Engineer: The target is an alkaline proteinase inhibitor/outer membrane lipoprotein Omp19 domain-containing protein: MIHNGCTYRTIAWLLVTFMMFFGDLAMASSLKLADPSQLAGKWQATLIANGGSPESQASTVCTLVLHANQTLGEGAECLSAWLGEQTTGWFTEPDGLAITGPEGSKVLFFSQHRDGFYQSTLKSGLIITLQR

The starting minibinder is: DDEEKYYYFFDLGNIYKIKKIYINLIKDKNGRIRLKVILEFDKKYRKEGRKIAKEIAEELRKYFNEVEVMPVFN

Co-folded model of the target and the binder:
Amino acid sequence: MIHNGCTYRTIAWLLVTFMMFFGDLAMASSLKLADPSQLAGKWQATLIANGGSPESQASTVCTLVLHANQTLGEGAECLSAWLGEQTTGWFTEPDGLAITGPEGSKVLFFSQHRDGFYQSTLKSGLIITLQR
Amino acid sequence: DDEEKYYYFFDLGNIYKIKKIYINLIKDKNGRIRLKVILEFDKKYRKEGRKIAKEIAEELRKYFNEVEVMPVFN
């Protein structure tokens, strides 16, 4: 007997089982995600443009606030303007952090280059950095 | 400082329409567990992904004290 409506319960049960069995062991072998509460706070977001002059200087540096509840605060509109897409939230990934838009769209990925420094290269070739 | 924090990452490819699972598990000194799960779906599964995330959250809440499951779409 196979119940097609139990797919999501199966995933949840597997997660529970894994966390119960591998809680202590998984710490030693898991990929590390940065703790969101450690990344929350104010960041300096910088848009770096190469060549061309008089345009694109309207907002090259913004203060971007990452809230611990994984929403964006101050600076979200500035980042949205640089991307041409709305930005509303964020979350951590291995080796970086991702920016999300309305309804959960994954809009941008920042690679961690070092502690307190993240970078993303846009399709246009422009670069955005997050620094603390 | 008194909290144990566990981080899990699973690249499922596209099993059950889920591409990736990101898990933050925080266990406090009293043994209470707060769980944050991010489920990444392909953009074409926006409606299904939100439904799946809600159903997974309901199931996980049977075992953990505080659960947040957030779908993301890529």
């Amino acid at each position: 007997m196979i119940h097609n409506g139990c797919t999501y319960r199966t995933i949840a049960w597997l997660l529970v089982t894994f966390m119960m069995f591998f809680g202590d062991l998984a710490m030693a072998s898991s990929l590390k995600l940065a703790d969101p509460s450690q990344l929350a706070g104010k960041w300096q977001a910088t848009l770096i443009a190469n060549g061309g002059s008089p345009e694109s200087q309207a907002s090259t540096v913004c203060t971007l606030v990452l809230h611990a509840n994984q929403t964006l605060g101050e600076g979200a509109e500035c980042l949205s303007a640089w991307l041409g897409e709305q930005t509303t939230g964020w979350f951590t990934e291995p080796d970086g952090l991702a920016i999300t838009g309305p309804e959960g769209s994954k809009v941008l990925f920042f690679s961690q280059h070092r502690d307190g420094f993240y970078q993303s290269t846009l399709k246009s070739g422009l670069i955005i950095t997050l620094q603390r | 400082d008194d909290e144990e924090k566990y981080y899990y990452f699973f690249d499922l490819g596209n099993i059950y329409k889920i591409k990736k699972i990101y898990i933050n598990l925080i266990k406090d000194k009293n043994g209470r567990i707060r769980l944050k799960v991010i489920l990444e779906f392909d953009k074409k599964y926006r409606k299904e992904g939100r439904k799946i995330a809600k159903e997974i959250a309901e199931e996980l809440r049977k075992y953990f004290n505080e659960v947040e499951v957030m779908p993301v779409f890529n």

Where do they meet?

Analyst: The binder's first helix and part of its sheet lie against a largely hydrophobic target helix, around Thr7 to Met19. Its strands also reach the target's Leu33, Asp35, Phe91 and the loop around Lys106. All structures and binding outcomes here are computed predictions, not measurements.

Engineer: Is Met70Arg a stronger or weaker candidate for binding?

Analyst: Stronger, by prediction, so it becomes the incumbent. Met70, on the binder's fourth strand, has no stable contact. Arginine hydrogen-bonds to the target's Thr100 and Trp90 backbone, so its long reach and hydrogen-bond donors probably explain the gain.

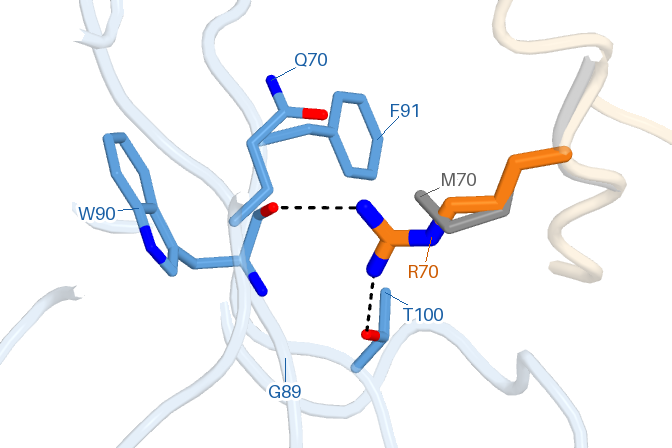
Met70Arg beside the target's Trp90 and Thr100, with the old side chain gray, the new one orange and target residues blue. Throughout, dashed lines are the polar contacts of just the one model drawn; the text counts only contacts that most of the models share.

Engineer: Does Ile56Ser/Asn74Asp improve on the incumbent?

Analyst: No, predicted binding is on a par, and the incumbent stays. Serine in the binder's helix nearly loses isoleucine's contact with target Ile11, while the terminal aspartate adds a salt bridge to target Lys106. These may cancel, or both may matter little.

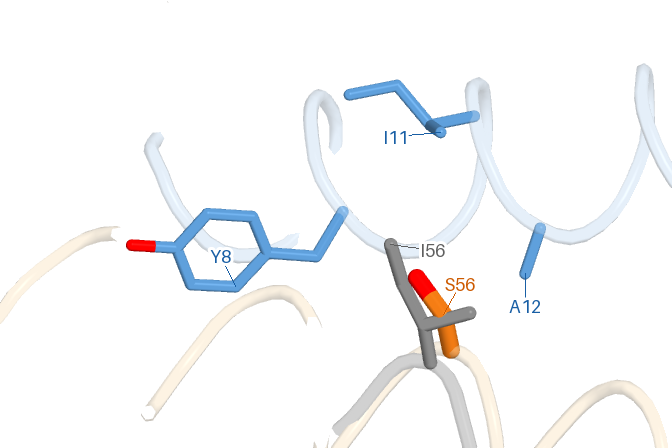
Ile56Ser near the target's Tyr8, Ile11 and Ala12.

Engineer: Is binding better after Phe10Leu/Tyr22Arg/Asn74Ser?

Analyst: It is predicted to be far worse. On the first strand, Phe10 rests against the target's Leu15 and Phe18, whereas leucine only grazes Leu15. Arg22 keeps target Phe91 and trades Glu93 for Leu33 and the Thr92 backbone; Ser74 still meets Lys106. Lost aromatic packing is a plausible cause, though not isolated.

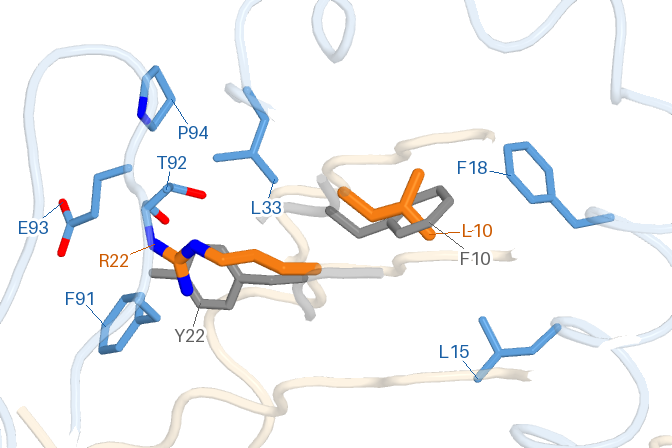
Tyr22Arg and Phe10Leu with the target's Leu15, Phe18, Leu33 and Phe91.

Engineer: Does Phe9Val/Glu55Phe compromise recognition?

Analyst: Yes, severely, in the model. Binder Phe9 spans the target's Leu31 and Pro94, but the short valine reaches only Leu33, and binder Tyr7 loses Asp35. Phe55 broadens the helix's contact from target Tyr8 to Gly5 and Arg9 too. I suspect the missing ring at 9, but either change could be responsible.

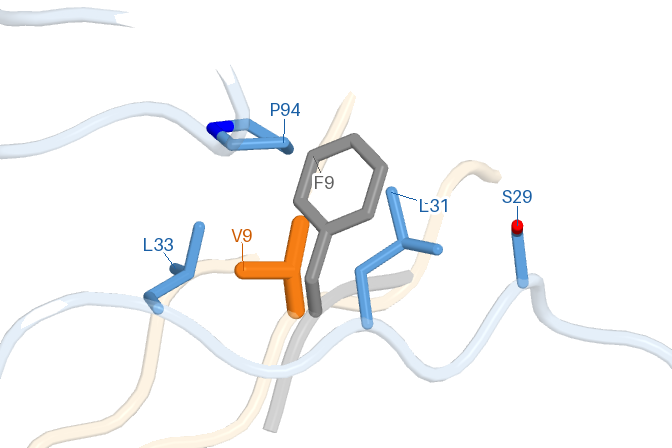
Phe9Val among the target's Leu31, Leu33 and Pro94.

Engineer: Does Tyr6Phe/Phe9Leu bind more tightly?

Analyst: No, predicted binding is weaker. Phe6 settles against target Gly23, which tyrosine only brushes, but Leu9 loses target Leu31 and scarcely reaches Ala28 and Pro94. This again suggests that an aliphatic side chain cannot replace the ring.

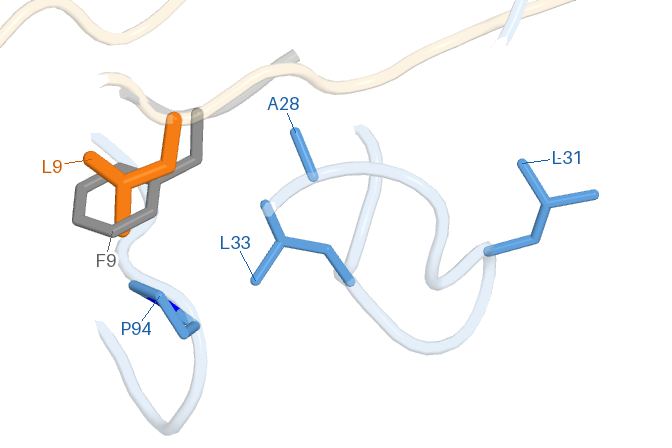
Phe9Leu near the target's Ala28, Leu31 and Pro94.

Engineer: Is Tyr16Phe a stronger or weaker candidate?

Analyst: Neither; it is predicted to be equivalent. This binder loop residue keeps the target's Thr7 and Ile11 and adds Tyr8, including a backbone hydrogen bond, while other binder contacts with that helix fade. The hydroxyl seems dispensable.

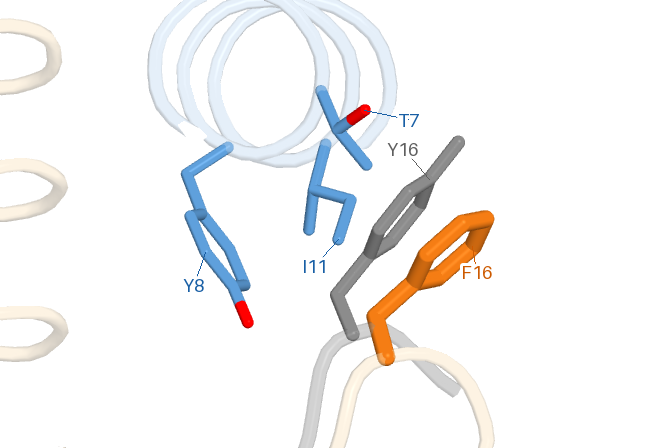
Tyr16Phe beside the target's Thr7, Tyr8 and Ile11.

Engineer: Does Tyr16Asp/Ile38Trp improve binding?

Analyst: No, computed binding stays level. Asp16 gives up target Ile11 but hydrogen-bonds to Thr7 and touches Tyr8. On the third strand, Trp38 keeps target Phe91 and adds Gln70. Both positions appear tolerant, unless the changes offset each other.

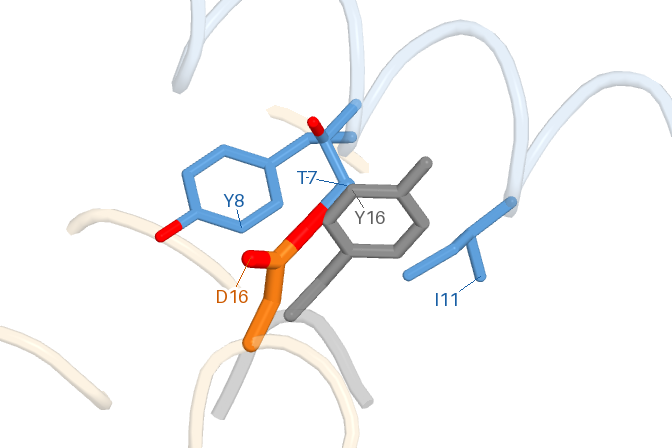
Tyr16Asp beside the target's Thr7, Tyr8 and Ile11.

Engineer: And is binding better after Lys5Ser/Tyr7Asn?

Analyst: Better, the prediction says, and both changes enter the incumbent. On the first strand, Ser5 replaces lysine's salt bridge to target Asp35 and hydrogen bond to Ser37 with a hydrogen bond to Asp35. Asn7 keeps tyrosine's Leu33 contact and Asp35 hydrogen bond but loses Pro36. These reduced contacts do not explain the gain.

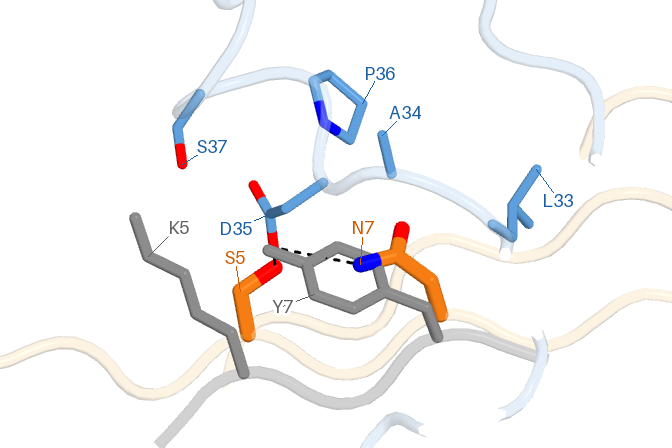
Tyr7Asn and Lys5Ser along the target's Leu33 to Ser37.

Engineer: Does Ser5Lys/Tyr22Val/Phe64Ile compromise recognition?

Analyst: No, predicted recognition improves, making this the incumbent. Lys5 regains the target's Asp35 and Ser37. On the second strand, Val22 keeps target Phe91 but releases Glu93, which now forms a salt bridge with binder Lys20. Ile64, in a loop, loses phenylalanine's contacts with target Val16 and Met19. The charge pairs may outweigh that loss, but no single change can be credited.

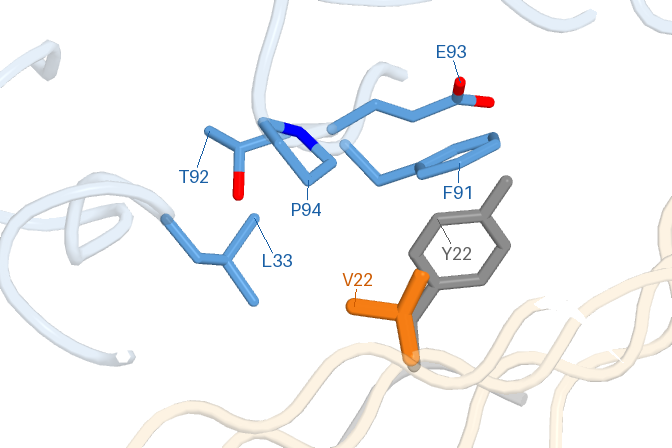
Tyr22Val near the target's Phe91 and Glu93.

Engineer: Does Asn24Asp/Arg50Leu/Tyr63Ala bind more tightly?

Analyst: No, modelled binding is much weaker. Asp24 retains asparagine's contacts with the target's Pro36 and Gln70, and Leu50 loses only a faint touch on Glu103. Ala63 removes the binder helix's ring from target Trp13 and Val16. That is the likeliest cost, although the added negative charge could contribute, and binder Asn7 also loses its Asp35 hydrogen bond.

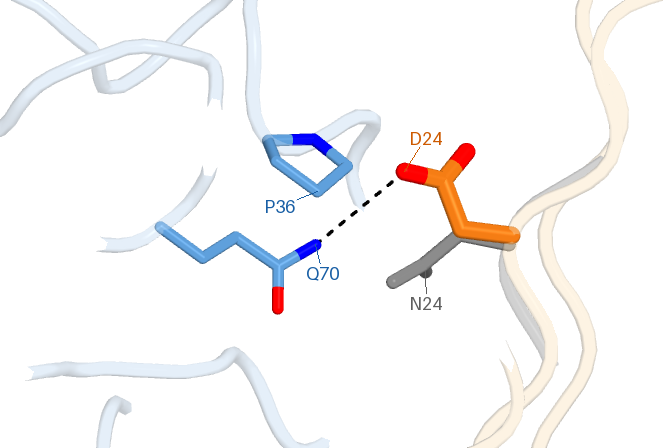
Asn24Asp beside the target's Pro36 and Gln70.

Engineer: Is Tyr6Trp a stronger or weaker candidate?

Analyst: Neither, by prediction. Tyr6 only skims the target's Gly23 and Asp24, and tryptophan finds no lasting contact. The position looks peripheral, so a larger ring has little to gain.

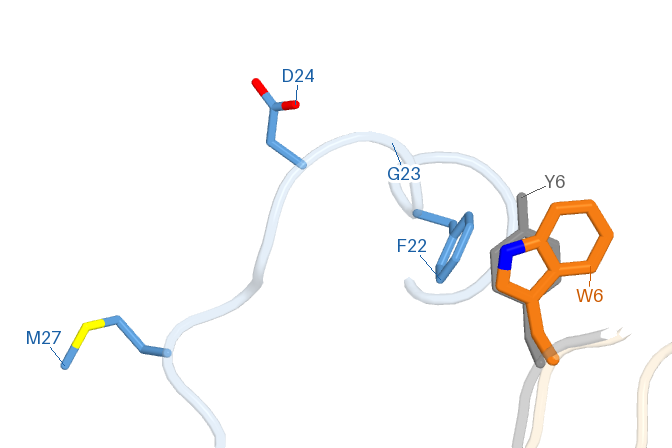
Tyr6Trp near the target's Gly23 and Asp24.

Engineer: Does Asn24Phe improve on the incumbent?

Analyst: No, predicted binding is comparable. Phenylalanine lies against the target's Leu33, Pro36 and Gln70 but cannot make asparagine's hydrogen bond to Gln70, which binder Arg70 now engages. Packing may substitute for polar bonding here.

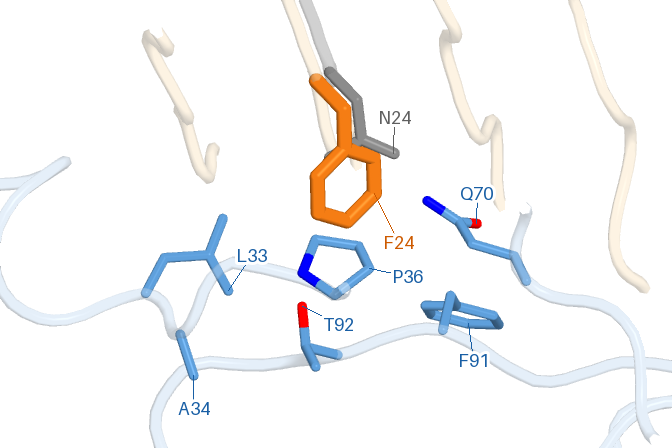
Asn24Phe among the target's Leu33, Pro36 and Gln70.

Engineer: Is binding better after Ile52Tyr/Leu60Arg/Phe73Leu?

Analyst: It is predicted to be far worse, and the model cannot place this variant reliably, so its contacts are unknown. In the incumbent, Ile52 meets target Tyr8, Leu60 meets Ala12 and Val16, and Phe73 pairs its backbone with Gly104 and Lys106. Arginine would bring charge onto a hydrophobic patch near target Arg9, but that explanation is conjecture.

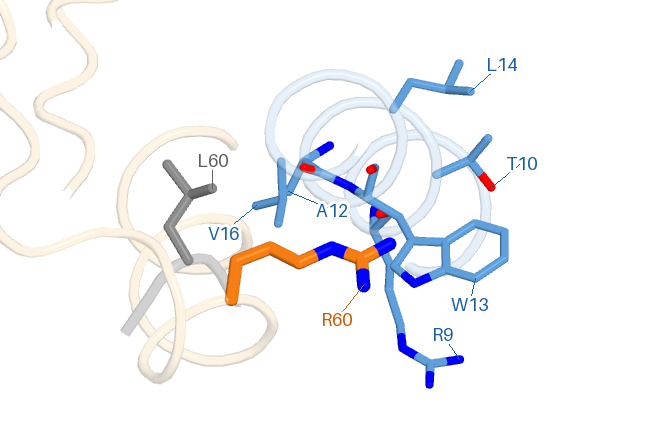
Leu60Arg near the target's Arg9, Ala12 and Val16, with the variant laid onto the earlier design's pose.

Engineer: Does Asn7Tyr/Tyr8Val compromise recognition?

Analyst: Yes, the model says it does. Tyr7 keeps target Leu33 and exchanges Asp35 for Pro36 and hydrogen bonds to Thr92. Val8 loses tyrosine's packing on target Phe18 and its hydrogen bond to the Gly23 backbone, only brushing Leu31 and Leu33. Either change could hurt, and this undoes part of an earlier improvement at position 7.

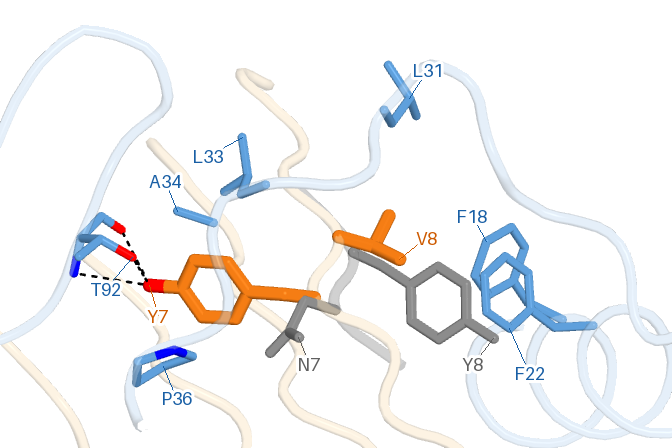
Asn7Tyr and Tyr8Val with the target's Phe18, Leu33, Pro36 and Thr92.

Engineer: Does Phe9Tyr bind more tightly?

Analyst: No, predicted binding is essentially unchanged. The ring keeps target Pro94 while swapping Glu93 for Leu31. Set beside the valine and leucine variants, this supports a preference for an aromatic side chain.

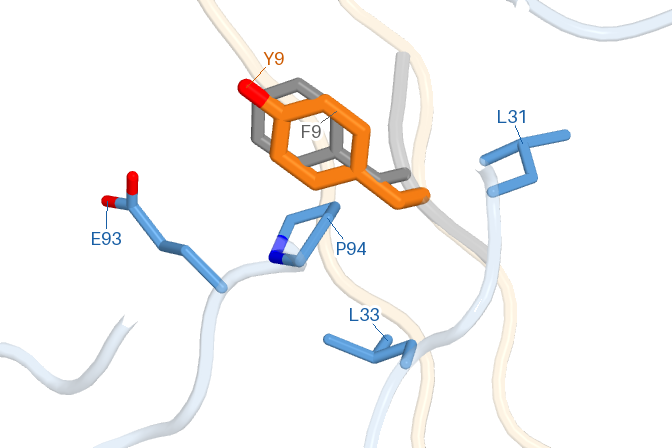
Phe9Tyr among the target's Leu31, Glu93 and Pro94.

Engineer: Is Glu55Tyr/Glu59Asp/Tyr63Phe a stronger or weaker candidate?

Analyst: Neither; it is computed to be equivalent. Along the binder's helix, Tyr55 drops a marginal contact with target Tyr8, Asp59 loses Ala12 but keeps the Arg9 salt bridge, and Phe63 loses Val16 but keeps Trp13. Preserving the charge and the ring may be enough.

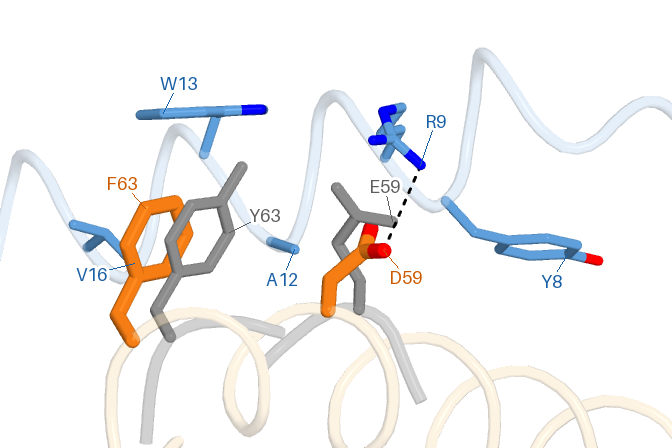
Glu59Asp and Tyr63Phe beside the target's Arg9, Ala12, Trp13 and Val16.

Engineer: Which design is best overall?

Analyst: The incumbent, carrying Tyr7Asn/Tyr22Val/Phe64Ile/Met70Arg, with Lys5 restored. It is predicted to bind far better than the start, with a confidently modelled interface: DDEEKYNYFFDLGNIYKIKKIVINLIKDKNGRIRLKVILEFDKKYRKEGRKIAKEIAEELRKYINEVEVRPVFN

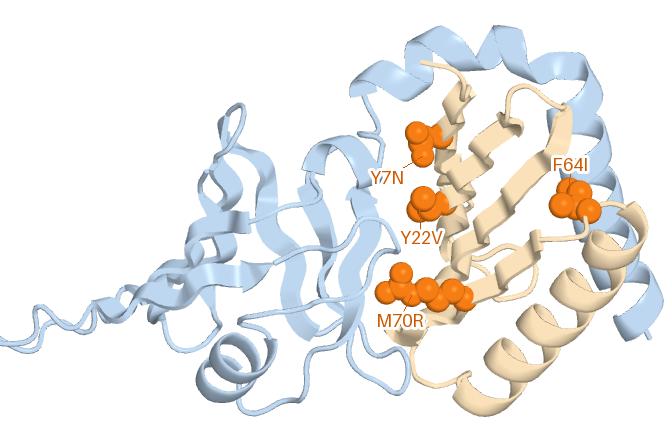
The final complex, with the target pale blue, the binder pale orange and side chains that differ from the start as orange spheres.

Engineer: What does this target want from a binder?

Analyst: The predictions favor arginine at binder position 70, reaching the target's Trp90 backbone and Thr100; that is the only gain traced to one change. Grouped changes suggest keeping aromatics at 8 and 10 by target Phe18, at 9 by Pro94 and at 63 by Trp13, plus a hydrophobic residue at 60 by Ala12 and Val16.

The best design also presents Lys5 and Asn7 to target Asp35, Lys20 to Glu93, Val22 to Phe91, an acid at 59 to Arg9, and the backbone at 73 to the Gly104 loop. Binder positions 6, 16 and 24 accept some variation without predicted gain. The predictions argue against replacing those aromatics with smaller aliphatic side chains and, more tentatively, against putting a charge at 60.